# Nanobody mutations against a CaMKII association-domain protein

The target was a calcium/calmodulin-dependent protein kinase II (CaMKII) association-domain-containing protein from *Escherichia coli*.

Target sequence: MVSENYLSDAVLLPTVSNKARLTDAERVDYFEHFLAKKPTGKIDMRTIRLGCNKAIDTGTYTFTFADKSTVSARYTFTYAWDGKEWKISTHHSSAMPEG

Starting nanobody, numbered sequentially along the chain: QVQLVESGGGLVQAGGSLRLSCAASGRTFSINGMAWFRQAPGKEREFVAAVIWGVLTDYADSVKGRFTISRDNAKNTVFLQMNSLKPEDTAVYYCAARKFLMFPGEDRFYDYWGQGTQVTVSS

The predicted pose of the binder on its target:
Amino acid sequence: MVSENYLSDAVLLPTVSNKARLTDAERVDYFEHFLAKKPTGKIDMRTIRLGCNKAIDTGTYTFTFADKSTVSARYTFTYAWDGKEWKISTHHSSAMPEG
Amino acid sequence: QVQLVESGGGLVQAGGSLRLSCAASGRTFSINGMAWFRQAPGKEREFVAAVIWGVLTDYADSVKGRFTISRDNAKNTVFLQMNSLKPEDTAVYYCAARKFLMFPGEDRFYDYWGQGTQVTVSS
Repeated sequence: MVSENYLSDAVLLPTVSNKARLTDAERVDYFEHFLAKKPTGKIDMRTIRLGCNKAIDTGTYTFTFADKSTVSARYTFTYAWDGKEWKISTHHSSAMPEG
Repeated sequence: QVQLVESGGGLVQAGGSLRLSCAASGRTFSINGMAWFRQAPGKEREFVAAVIWGVLTDYADSVKGRFTISRDNAKNTVFLQMNSLKPEDTAVYYCAARKFLMFPGEDRFYDYWGQGTQVTVSS
């Protein structure tokens, strides 16, 4: 499940919602609605900065949905090592300003 | 435990195409990402392409527009369609898989690896 990649206190700031998702239930809810649209995504560019127990992955991606609509967005993932595995600590995604 | 087996490698002329396959077996329900890496003689292993959660793809700059990664979830198989091949694409291609989403370009974060399939592109 996509939400399993997030820390329990991770912050999701999604592109198409005004509401930050701060709990597992809120993140699961967001992803269930997102995945119901049958997205296919492509990373367009990315920069990764890797530290000892933290990391940042920032860039742009484009999703295409079953209805052929697209969303292009700028993203930043931050990661933390939780003692067993790497997990997402924050995920910010915002639509490209048109132009 | 997950086992990965690559196939589809071979000899091809520059400008040609090949399609690689990687079949996963074992405890595959826990895999969130699959990727291809390659290693040419005397060089470090380098990232080629990844698909994460079956939906999000990423490519090395050197292969963008020429290679396409895809996944058949029903058979737990990932494919690499390689078009417009160049002699510099010559390498052993490795399939890799991971339990959790992480940086697709970093080979140290992949839990499972295949034994590789040779791709040779003649000029």

All structures and outcomes here were computed predictions, and none was confirmed by experiment.

## Round 1

The starting design, the first reference, received I to E at position 52 and W to L at position 53 in CDR2, and L to P at position 101 in CDR3. I52 had no stable contact, W53 lay against the target's helical V2 and N5, and L101 touched N5 and hydrogen-bonded to it through the backbone.

Predicted engagement of the target intensified, and this variant became the reference. E52 formed a salt bridge with target R46, despite the like charge of target D57 nearby. L53 kept N5, while P101 met N5 and I88. The salt bridge plausibly helped, but the mutations were not tested separately.

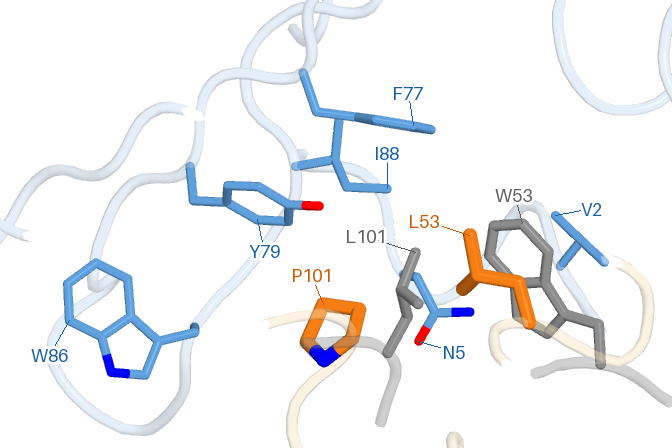
L101P and W53L near target N5, Y79 and I88, with old side chains gray, new ones orange and target residues blue. Dashes in these pictures mark polar contacts in a single prediction; the text counts only contacts that most of the models share.

## Round 2

This round examined L to I at position 53, D to E at position 58 and F to W at position 100. L53 had touched target N5, D58 had touched I43 and paired with R46, and F100 had rested on E85 and W86.

Predicted binding was diminished, so the reference stayed. I53 moved to target V2 and F77, E58 kept the salt bridge but lost I43, and W100 retained only W86. Even these conservative swaps apparently disturbed the fit.

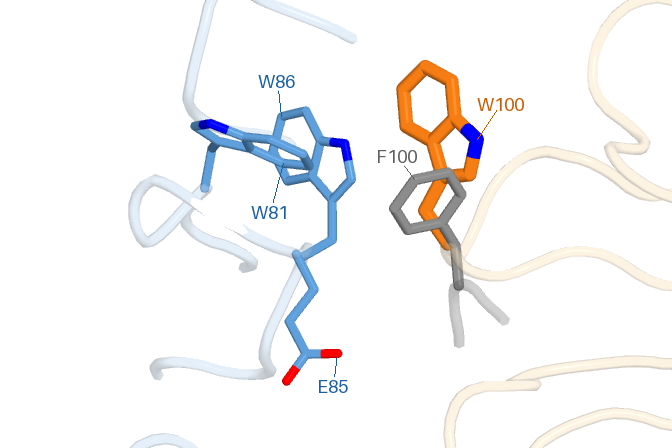
F100W beside target W81, E85 and W86.

## Round 3

The mutations were N to S at position 32 in CDR1, L to E at position 56 and D to Q at position 58. N32 had hydrogen-bonded to target N5, L56 had nestled against G41, Y61, F63 and F77, and D58 had paired with R46.

The model made this a far looser binder than the reference and could not place it reliably. Putting a carboxylate among aromatic rings was a likely cost, as was neutralizing a partner of R46.

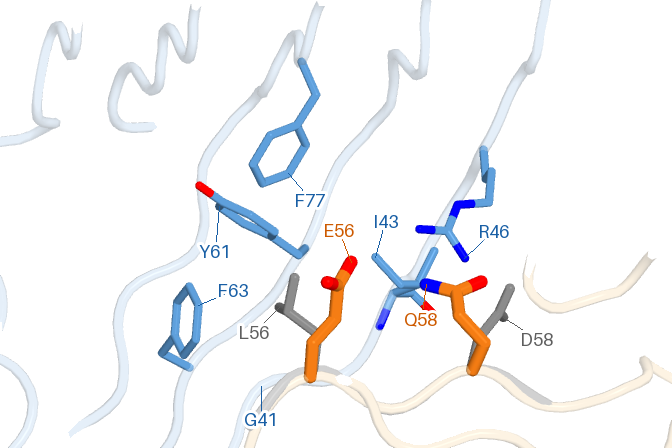
L56E and D58Q, overlaid on the earlier pose, with target R46, Y61, F63 and F77.

## Round 4

The only mutation was L to I at position 56, the leucine lying against target G41, Y61, F63 and F77.

Predicted engagement waned sharply, and no dependable pose emerged. Isoleucine is about as hydrophobic as leucine but branches closer to the backbone, so this site probably selected for shape as well.

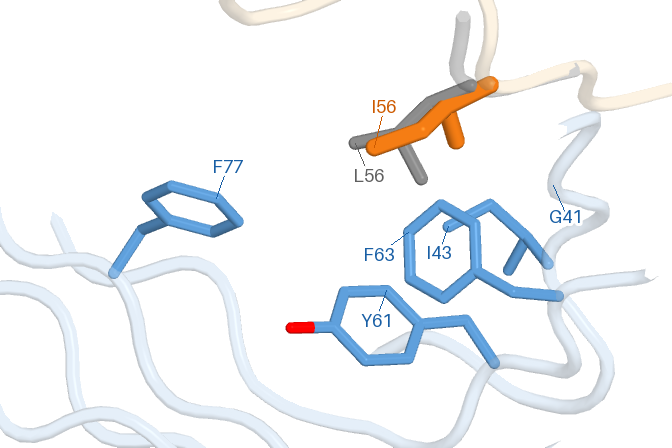
L56I among target G41, I43, Y61, F63 and F77.

## Round 5

Here T to I at position 57, F to M at position 103 and P to I at position 104 were examined. T57 had made backbone hydrogen bonds with the target strand at G41 and I43, F103 had covered I48, L50 and A55, and P104 had touched R46.

Predicted binding was diminished, and the variant's placement was uncertain. Losing the proline may have loosened CDR3, though no single mutation could be blamed.

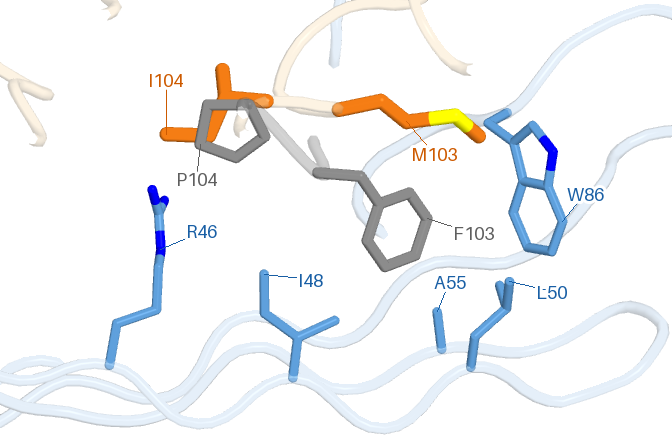
F103M and P104I, overlaid on the earlier pose, with target R46, I48, L50 and A55.

## Round 6

The mutation was L to Y at position 56, where leucine contacted target G41 and the aromatic cluster.

The variant was predicted to be a looser binder than the reference. Y56 reached target I43, Y61, F63 and F77 but left G41. Binder T57 lost a hydrogen bond to G41, P101 lost N5 and M102 lost W86. The larger ring seemed to fit only at the expense of other contacts.

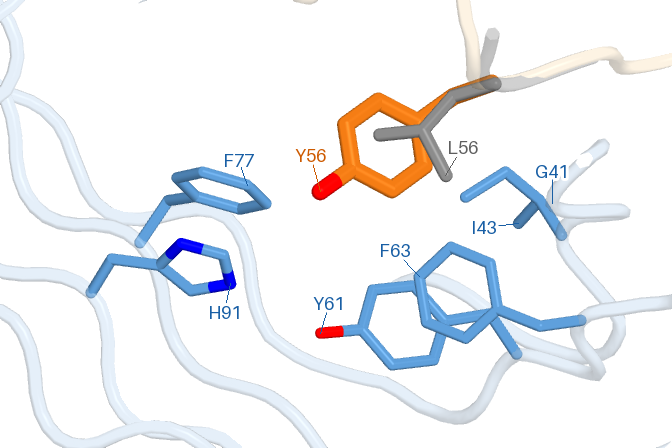
L56Y with target G41, I43, Y61, F63 and F77.

## Round 7

Next came E to Q at position 52, where glutamate paired with target R46 close to target D57.

Predicted engagement persisted essentially unchanged, and E52 was retained. Q52 hydrogen-bonded to R46, while binder F109 lost target L50. Relief from D57's repulsion may have offset the lost salt bridge, suggesting that a neutral polar partner was enough.

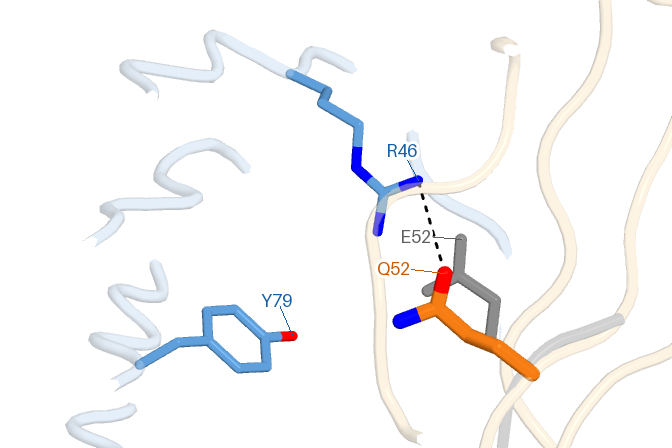
E52Q beside target R46 and Y79.

## Round 8

This round combined F to S at position 29, S to G at position 30 and T to V at position 57. The two CDR1 residues had no lasting contacts, whereas T57 bonded to the strand at target G41 and I43.

Predicted binding was enhanced, making this the reference. The pose shifted: S29 hydrogen-bonded to target E85, G30 grazed it, and V57 met T40 while keeping a backbone bond to G41. Binder L53 gained I88, V55 gained F63 and L56 traded Y61 for I43, although N32 lost its bond to N5 and D58 lost I43. The benefit may have come from this reseating as a whole.

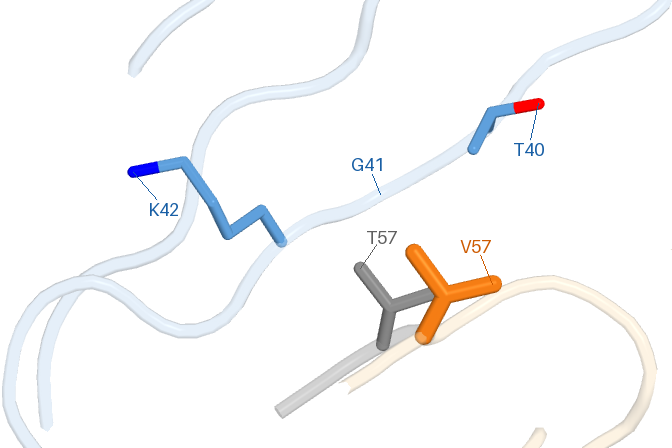
T57V alongside target T40, G41 and K42.

## Round 9

The mutations were G to P at position 30, K to R at position 99 and P to L at position 101. G30 had brushed target E85, K99 had brushed W86, and P101 had sat against Y79 and W86.

A looser binder than the reference was predicted. In a shifted pose, P30 had no stable contact, R99 skimmed target N5, and L101 touched N5, Y79 and I88 but not W86. Binder S29 lost its bond to E85, while N32 regained N5. Altered backbone flexibility in both loops may have undone the previous seating.

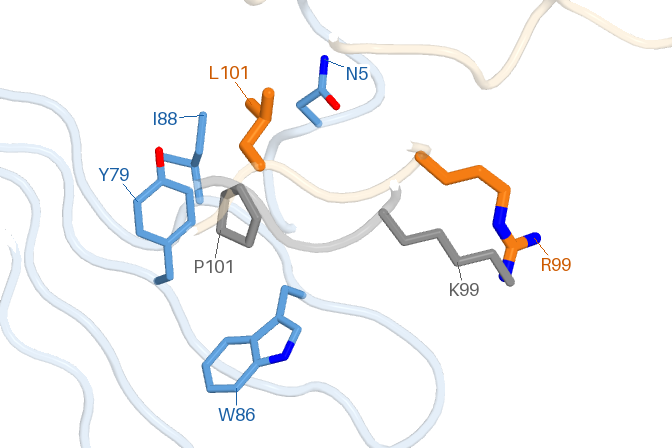
P101L and K99R near target N5, Y79, W86 and I88.

## Round 10

The single mutation was N to L at position 32, where asparagine only lightly touched target N5 and W86.

Predicted engagement intensified, and L32 joined the reference. It lay against target N5 and Y79. With the asparagine's hydrogen bond already gone, a nonpolar side chain reaching the tyrosine ring probably used the space better.

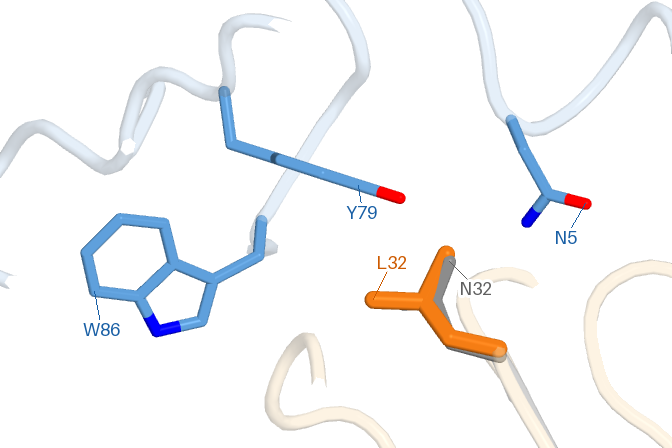
N32L with target N5, Y79 and W86.

## Round 11

Here L to Q at position 56, V to R at position 57 and M to V at position 102 were examined. L56 had contacted target G41, I43 and F63, and V57 had contacted T40 and G41. M102 had spanned target I48, A55, I56, D57 and Y79.

Predicted binding was greatly diminished, with no trustworthy placement. A polar residue at 56, a positive charge near target K42 and a shorter side chain at 102 were all plausible causes.

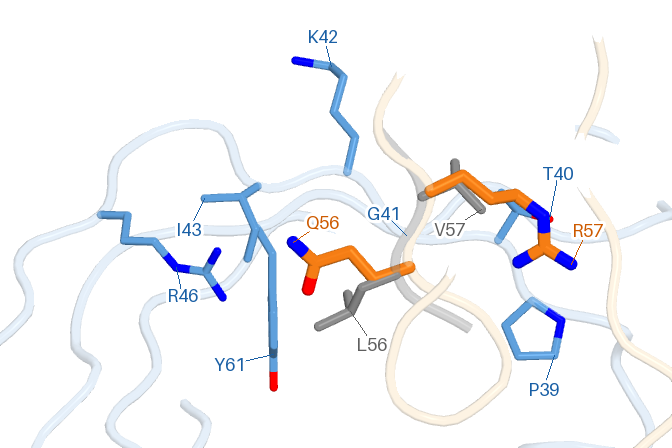
L56Q and V57R, overlaid on the earlier pose, with target T40, G41, K42 and I43.

## Round 12

The mutation was K to E at position 99, whose lysine had a salt bridge with target E85 in this reference.

The variant was predicted to be a far looser binder. It adopted a different pose, with the E99 backbone hydrogen-bonded to target R46. Reversing the charge presumably turned attraction to E85 into repulsion.

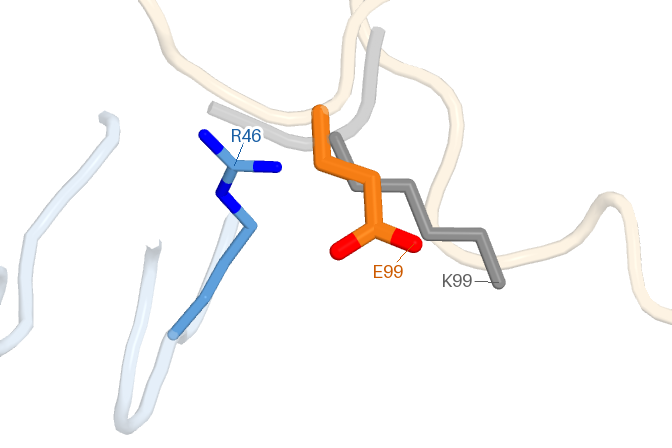
K99E with target R46, the old binder overlaid on the new pose.

## Round 13

Next was L to T at position 32, the leucine resting on target N5 and Y79.

Predicted engagement waned, so L32 stayed. T32 made no consistent contact, and binder I31 lost its backbone hydrogen bond to N5. Threonine was probably too short and polar to hold CDR1 against this surface.

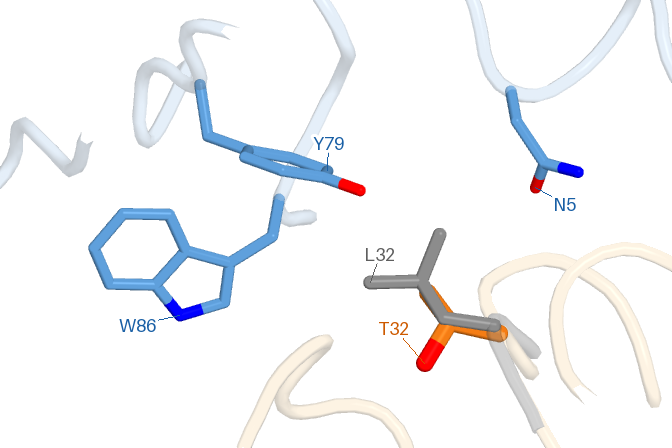
L32T with target N5, Y79 and W86.

## Round 14

This round examined L to I at position 53, F to Y at position 100 and P to G at position 101. L53 had touched target N5, F77 and I88, F100 had touched L50 and W86, and P101 had touched Y79 and W86.

Predicted binding was strongly diminished. I53 lost N5, Y100 lost L50, G101 held no contact, and binder I31 lost its bond to N5. Glycine removed both proline's ring and its rigidity, a likely contributor, although it was not tested alone.

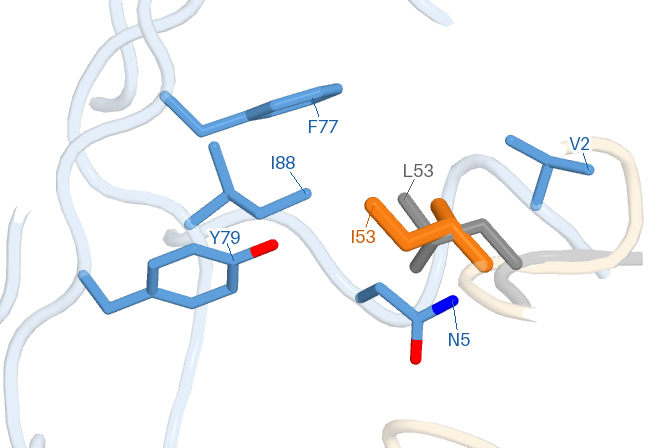
L53I near target N5, F77 and I88.

## Round 15

The lone mutation was F to S at position 103, where phenylalanine leaned on target I48.

The model made this a tighter binder than the reference, which it replaced. S103 only grazed target R46 and I48, and binder M102 lost I48 too. The contacts did not explain the gain.

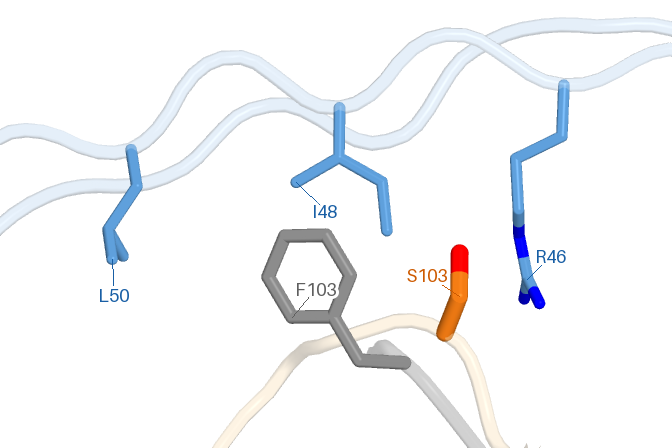
F103S beside target R46, I48 and L50.

## Round 16

The mutations were S to G at position 29, G to D at position 30 and P to M at position 101. S29 had hydrogen-bonded to target E85, G30 had skimmed N5 and E85, and P101 had rested on Y79 and W86.

Predicted engagement waned steeply, and the model found no convincing pose. The variant removed a hydrogen-bond donor, put an acid near E85 and gave up the proline, any of which could have mattered.

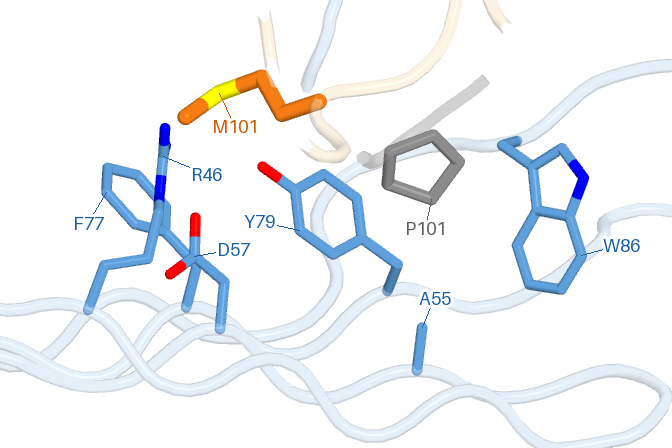
P101M with target F77, Y79 and W86.

## What the predictions favored

The best design came from round 15 and carried F29S, S30G, N32L, I52E, W53L, T57V, L101P and F103S. Its interface was modelled with confidence, and its predicted binding was far better than that of the start.

Final sequence: QVQLVESGGGLVQAGGSLRLSCAASGRTSGILGMAWFRQAPGKEREFVAAVELGVLVDYADSVKGRFTISRDNAKNTVFLQMNSLKPEDTAVYYCAARKFPMSPGEDRFYDYWGQGTQVTVSS

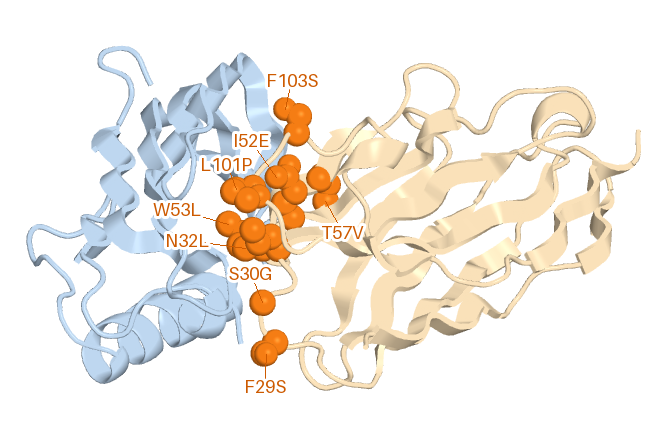
The final complex, target pale blue and binder pale orange, with side chains that differ from the start as orange spheres.

The predictions favored a CDR2 whose backbone paired with target G41 through V55 and V57, with leucine at 56 against I43 and F63. They also favored nonpolar cover for the surface around target N5, F77, Y79, W86 and I88, supplied by binder L32, L53, F100 and P101. Single mutations supported the leucines at 32 and 56, whereas the evidence for 53, 100 and 101 came only from combinations.

Among polar contacts, the model favored lysine at 99 and a serine at 29 near target E85, and either glutamate or glutamine at 52 facing R46. At 103 it preferred serine to phenylalanine.

The changes to avoid, by these predictions, were an acid at 99, a short polar residue at 32, and a beta-branched or bulky aromatic residue at 56. Polar residues at 56 and replacements for P101 also appeared only in variants predicted to bind less well, though always alongside other mutations.